User: The target is signal peptidase I from Pseudomonas aeruginosa: RRFPPQRAVSPPPPPRGGDLVVFRFPPQRSIAYVKRIAGIPGDRVRIDGGRLYVNERPVTEPYLAQQALRQPDSLRMAQRTVPAGHYFMLGDNRDNSNDSRYWGYVPRADLVGRVFAVWYAEDTRRIGSVR

The starting binder is a nanobody (VHH): QVQLVESGGGLVQPGGSLRLSCAASGFTLSLTIFAWFRQAPGKEREGVSWLTAVYGFTTYVDSVKDRFTISRHNANNTVYLQMNMLKPEDTAIYYCAALSFYNLPDDGPPEYYWGQGTQVTVSS

Where does it sit on the target?

Expert: It covers a patch around the target's short helix carrying Tyr102 and Trp103, reaching the loop around Asn96, the stretch from Asp73 to Thr81, and Pro26 and Pro27. All three CDR loops and some framework residues take part. Numbering is sequential along each chain, not by an antibody scheme. Every structure and outcome here comes from computer prediction rather than laboratory measurement.

User: Each round mutates the best design so far, beginning with the starting nanobody. What does Leu29 to Ile do? This CDR1 residue has no steady contact with the target.

Expert: The design ranks far worse, with no reliable binding pose. Contacts don't explain this, though branching nearer the backbone may disturb the shape of CDR1.

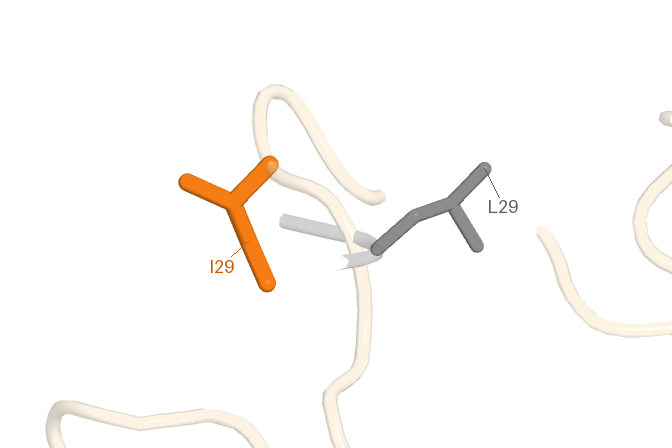
Leu29 to Ile, with the old side chain gray and the new one orange; target residues, blue in these close-ups, are too distant to appear. Here and below, any dashes link polar atoms that lie close in one sampled model; some don't hold up in repeat predictions, and the text doesn't count them.

User: What about Phe57 to Ile in CDR2, where the ring rests against the target's Pro26?

Expert: Predicted affinity is much lower, and the nanobody cannot be placed with confidence. Flat aromatic rings stack well on proline, and isoleucine probably cannot supply that surface.

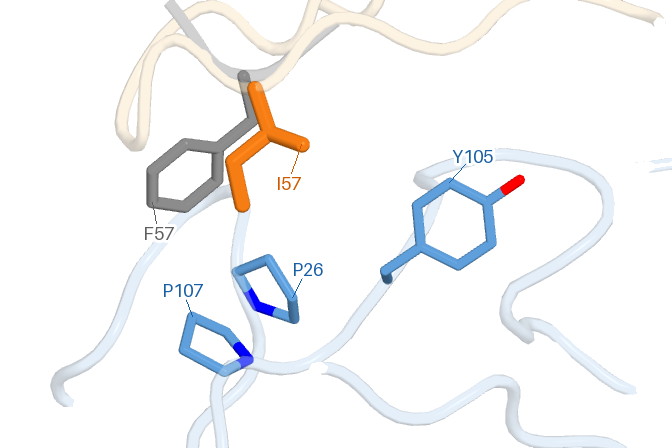
Phe57 to Ile, with target Pro26, Tyr105 and Pro107.

User: Trp50, also in CDR2, lies against the target's Arg80. How does Trp50 to Glu fare?

Expert: It ranks far worse and yields no dependable pose. An acid might seem a natural partner for arginine, but the broad tryptophan ring likely provides packing that a smaller, charged group cannot.

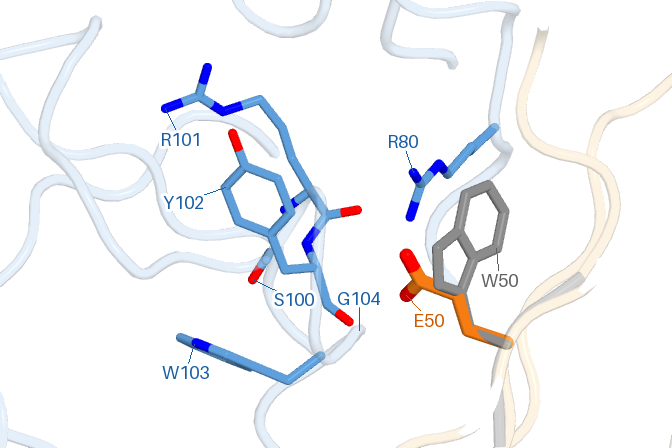
Trp50 to Glu, with target Arg80, Tyr102 and Trp103 among the neighbors.

User: And Tyr55 to Gly? That CDR2 tyrosine touches the target's Pro27.

Expert: Predicted affinity is much higher, making this the best design so far. Gly55 only grazes Pro27, but binder Trp50 gains contact with target Tyr102, binder Thr59 hydrogen-bonds to target Arg80, and binder Phe101 reaches target Ser97. Binder Leu104 and Tyr112 give up contacts with target Ile31 and Tyr102, respectively. Losing the bulk, or gaining glycine's backbone freedom, may let CDR2 settle more snugly.

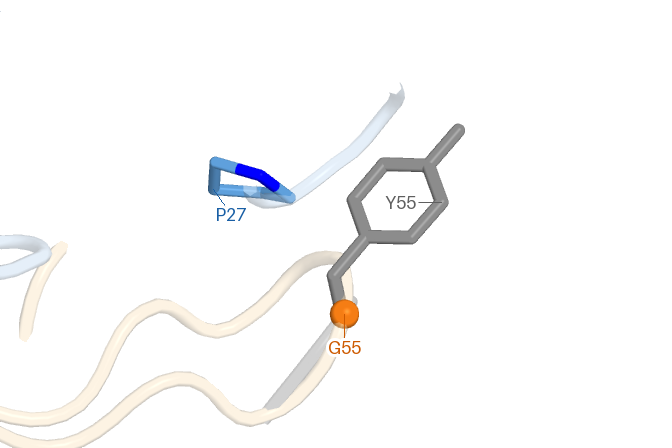
Tyr55 to Gly, with target Pro27.

User: In CDR3, Phe101 sits against the target's Ser97, Asn98 and Tyr102. What comes of Phe101 to Tyr?

Expert: It ranks far worse than the Gly55 design. The pose shifts, the new tyrosine meets target Gln28 instead, and binder Ile33 loses target Tyr102. The original niche may have no room for the added hydroxyl.

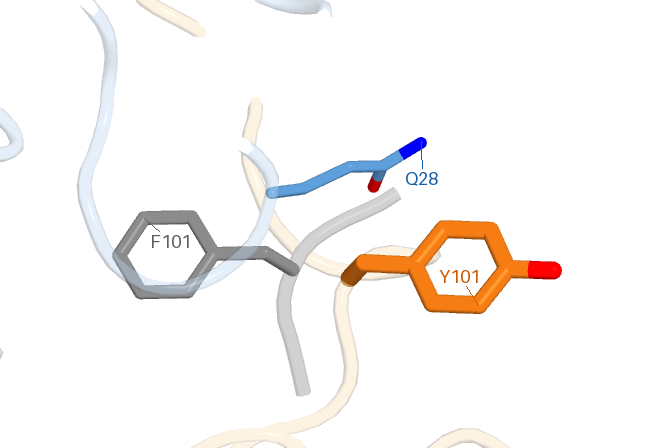
Phe101 to Tyr, with target Gln28.

User: How about Asn103 to Gly, at a CDR3 position with no consistent target contact?

Expert: Predicted affinity is much lower, and no convincing pose emerges. There is no lost contact to blame, but glycine could loosen a loop that needs to hold its shape.

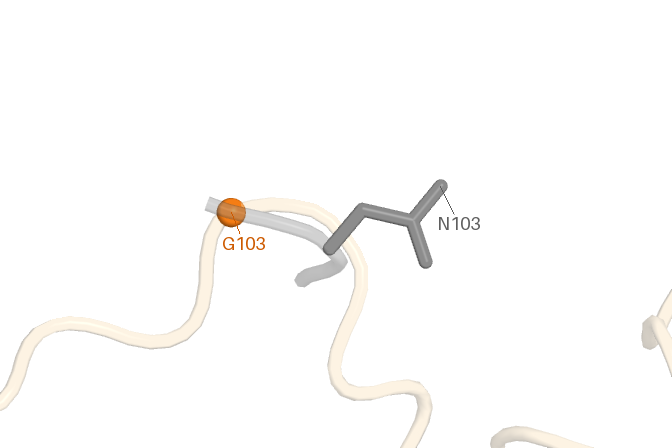
Asn103 to Gly, with no target residue near enough to show.

User: Its neighbor Leu104 makes no lasting target contact in the best design so far. What does Leu104 to Tyr change?

Expert: The ranking is about the same, so leucine stays. Tyrosine finds no steady partner either, which suggests this side chain contributes little in the current pose.

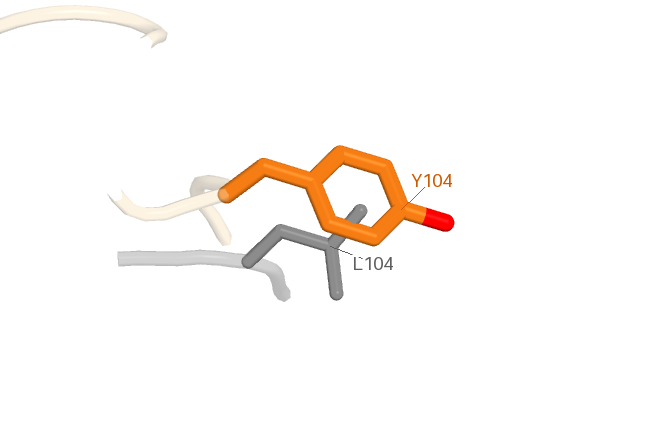
Leu104 to Tyr, with no target residue in range.

User: Leu99 in CDR3 leans on the target's Tyr102. What happens with Leu99 to Lys?

Expert: The design ranks better, and Lys99 joins Gly55 in the best design so far. Lysine keeps the packing against target Tyr102, adds a hydrogen bond to it, and forms a salt bridge with target Asp73. Its hydrocarbon stem likely does leucine's job while its charged tip satisfies the polar groups nearby.

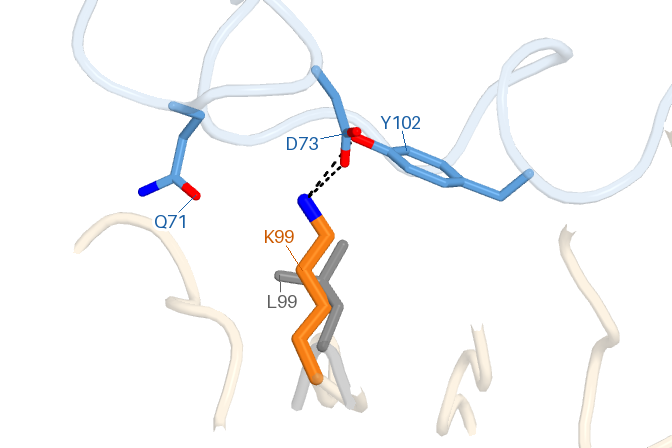
Leu99 to Lys, with target Gln71, Asp73 and Tyr102.

User: Ile33 in CDR1 also touches the target's Tyr102. What of Ile33 to Thr?

Expert: Predicted affinity is much lower, with no trustworthy pose. Threonine keeps the branched shape but is shorter and polar, so it probably makes a poor cushion for the aromatic ring.

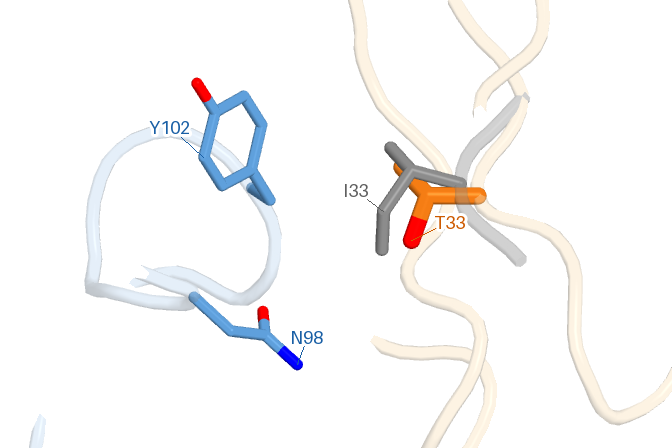
Ile33 to Thr, with target Asn98 and Tyr102.

User: Thr59 in CDR2 hydrogen-bonds to the target's Arg80 and contacts its Tyr102 and Gly104. How does Thr59 to Gln compare?

Expert: Predicted affinity is essentially unchanged, and threonine is kept. Glutamine preserves those interactions, packs against target Arg80 and Trp103, and hydrogen-bonds to the Trp103 backbone. Meanwhile, Arg80 loses binder Trp50 and gains binder Val61. The gains and the loss may simply cancel.

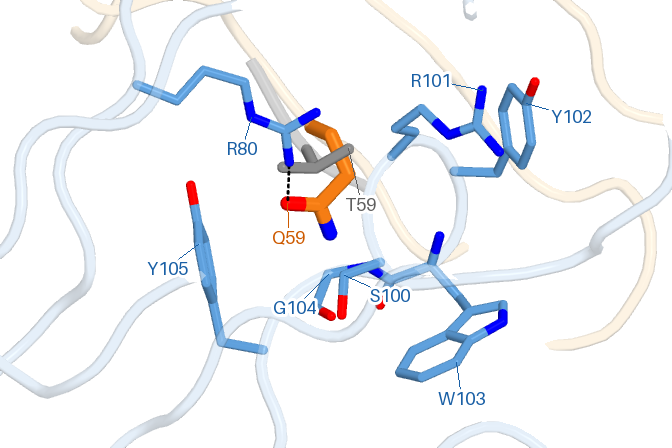
Thr59 to Gln, with target Arg80 and the stretch from Ser100 to Tyr105.

User: What about Pro110 to Tyr in CDR3? The proline touches the target's Asn96, and its backbone hydrogen-bonds to the target's Gln71.

Expert: This ranks far worse. Tyrosine contacts target Asn96 and Asn98, but the Gln71 bond is gone and the pose shifts, pulling binder Trp50 away from target Arg80 and Tyr102. Proline's rigidity plausibly holds this part of CDR3 in register.

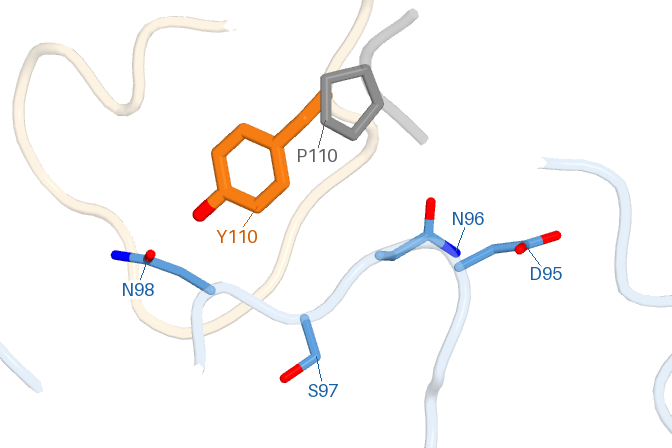
Pro110 to Tyr, with target Asp95, Asn96, Ser97 and Asn98.

User: Phe101 now touches the target's Asn96, Ser97, Asn98 and Tyr102. What does Phe101 to Trp do?

Expert: Predicted affinity is much lower. Tryptophan meets the same residues, but the nanobody adopts a different pose. Together with the tyrosine result, this suggests a niche sized for phenylalanine, where a larger or more polar ring fits badly.

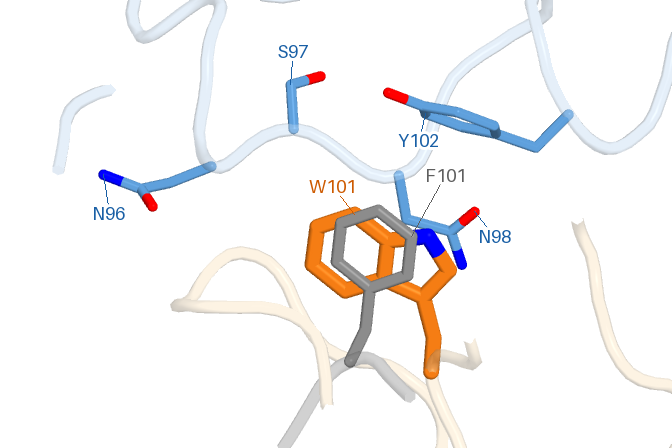
Phe101 to Trp, with target Asn96, Ser97, Asn98 and Tyr102.

User: And Pro109 to Ser, where the CDR3 proline rests on the target's Asp95 and Asn96?

Expert: The design ranks far worse. Serine only brushes Asn96, and in the shifted pose binder Trp50 leaves target Arg80 and Tyr102 while binder Thr52 leaves target Trp103. The proline ring probably supplies both a packing surface and a stiff backbone.

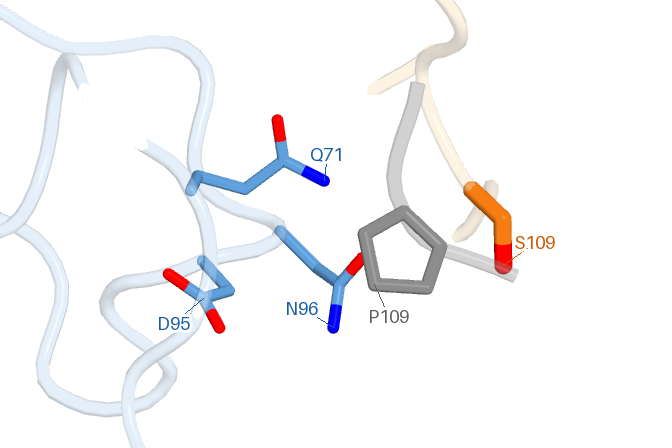
Pro109 to Ser, with target Gln71, Asp95 and Asn96.

User: Gly55 in CDR2 scarcely reaches the target's Pro27. What follows from Gly55 to Val?

Expert: Predicted affinity is much lower. Valine lands on target Trp103 as the pose shifts, and binder Trp50 moves from target Arg80 and Tyr102 to Pro72 and Asp73. Since glycine outranks both tyrosine and valine, this spot appears to need minimal bulk or a backbone shape that glycine adopts easily.

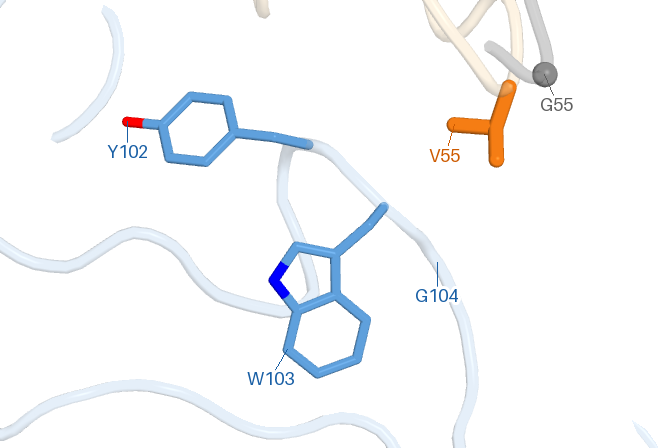
Gly55 to Val, with target Tyr102, Trp103 and Gly104.

User: Gly108 in CDR3 makes only glancing contact with the target's Asn96. How does Gly108 to Arg turn out?

Expert: It ranks far worse. Arginine hardly touches Asn96 either, yet the pose shifts and binder Trp50 again loses target Arg80 and Tyr102. The local contacts give no explanation, though the loop may need glycine to bend ahead of its prolines.

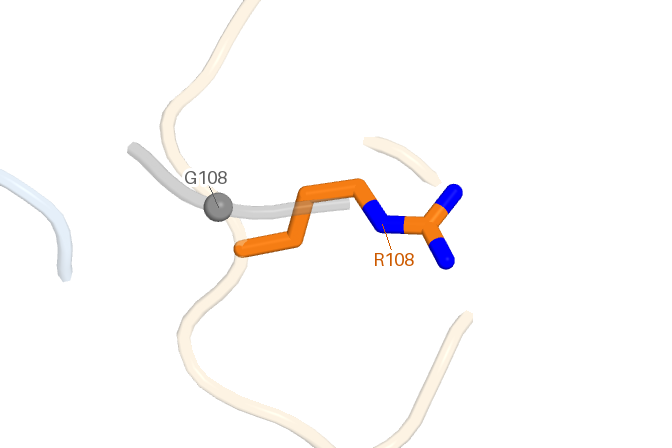
Gly108 to Arg, with no target residue close enough to draw.

User: Trp50 now lies against both Arg80 and Tyr102 of the target. What about Trp50 to Asp?

Expert: Predicted affinity is much lower, and the pose cannot be settled. As with glutamate, the likely cause is the loss of a large ring, the burial of a charge, or both.

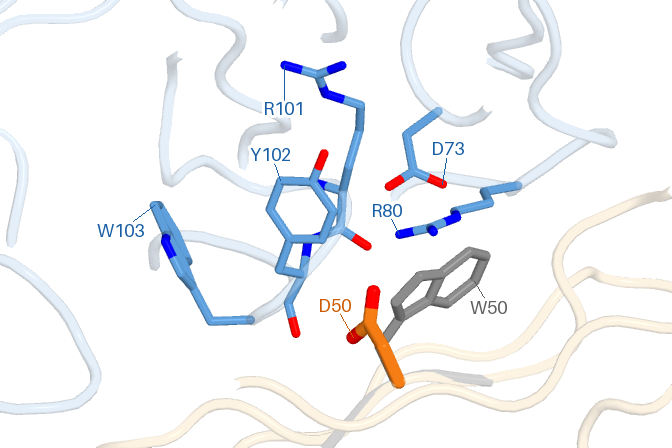
Trp50 to Asp, with target Asp73, Arg80, Arg101, Tyr102 and Trp103.

User: What does Pro109 to Asn do to the packing against the target's Asp95 and Asn96?

Expert: The variant ranks far worse. Asparagine merely skims Asn96, and the pose is different. Like serine, it could hydrogen-bond to this polar loop in principle, but proline's shape and stiffness seem to matter more.

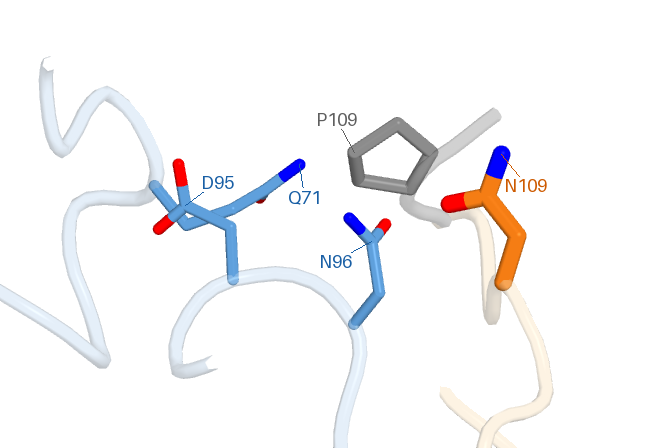
Pro109 to Asn, with target Gln71, Asp95 and Asn96.

User: And Ile33 to Val, at the CDR1 contact with the target's Tyr102?

Expert: It ranks worse, though the drop is smaller than with threonine. Valine still touches Tyr102, but in a different pose. The order of isoleucine, valine and threonine suggests that both reach and nonpolar character count here.

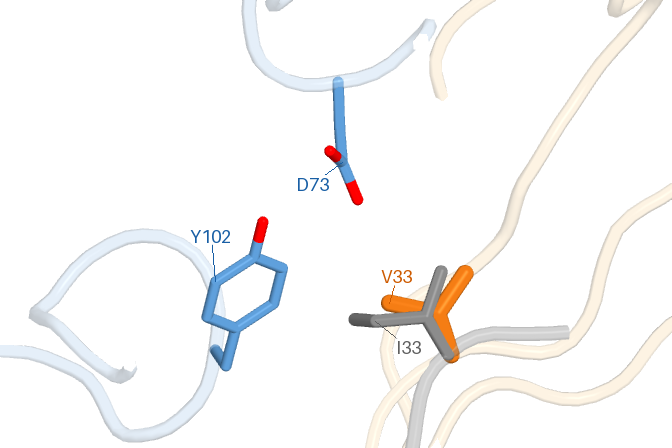
Ile33 to Val, with target Asp73 and Tyr102.

User: Which design comes out best overall?

Expert: The one carrying Tyr55 to Gly and Leu99 to Lys. It ranks far better than the start, and its interface is predicted with confidence.

Its sequence is: QVQLVESGGGLVQPGGSLRLSCAASGFTLSLTIFAWFRQAPGKEREGVSWLTAVGGFTTYVDSVKDRFTISRHNANNTVYLQMNMLKPEDTAIYYCAAKSFYNLPDDGPPEYYWGQGTQVTVSS

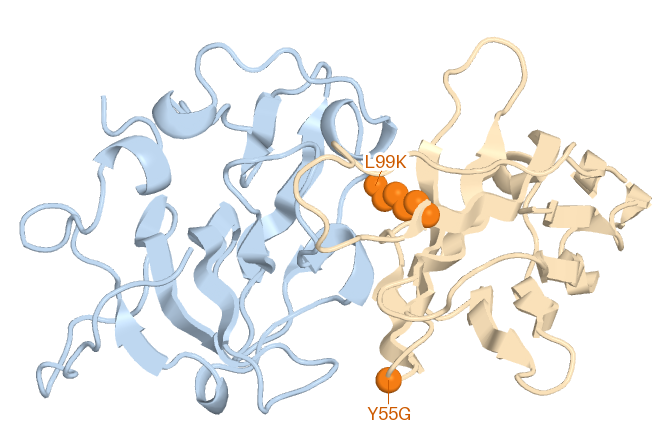
The final complex, with the target pale blue, the binder pale orange and the changed side chains as orange spheres.

User: What does this target want from a binder?

Expert: The predictions favor close packing around the target's Tyr102. On the binder, that means a full-length nonpolar isoleucine at 33, a broad tryptophan at 50 that also meets target Arg80, and phenylalanine at 101. Lysine suits position 99, where it both packs against Tyr102 and pairs with target Asp73.

In CDR2, they favor an aromatic ring at 57 against target Pro26 and Pro27, glycine at 55, and threonine or glutamine at 59 to hydrogen-bond with target Arg80. In CDR3, they favor keeping Gly108, Pro109 and Pro110 by the target's Asn96 loop, while position 104 accepts leucine or tyrosine. The framework contributes too, with binder Glu46 forming a salt bridge to target Arg76 and binder Asp62 hydrogen-bonding to target Gln79 and Thr81, though neither is tested by mutation.

The predictions argue against acids at binder position 50, smaller or polar residues at 33, bigger rings at 101 and bulk at 55. They also caution against treating residues away from the target as free to change, since Leu29 to Ile and Asn103 to Gly each rank far worse, possibly by disturbing the loops that present the contacts.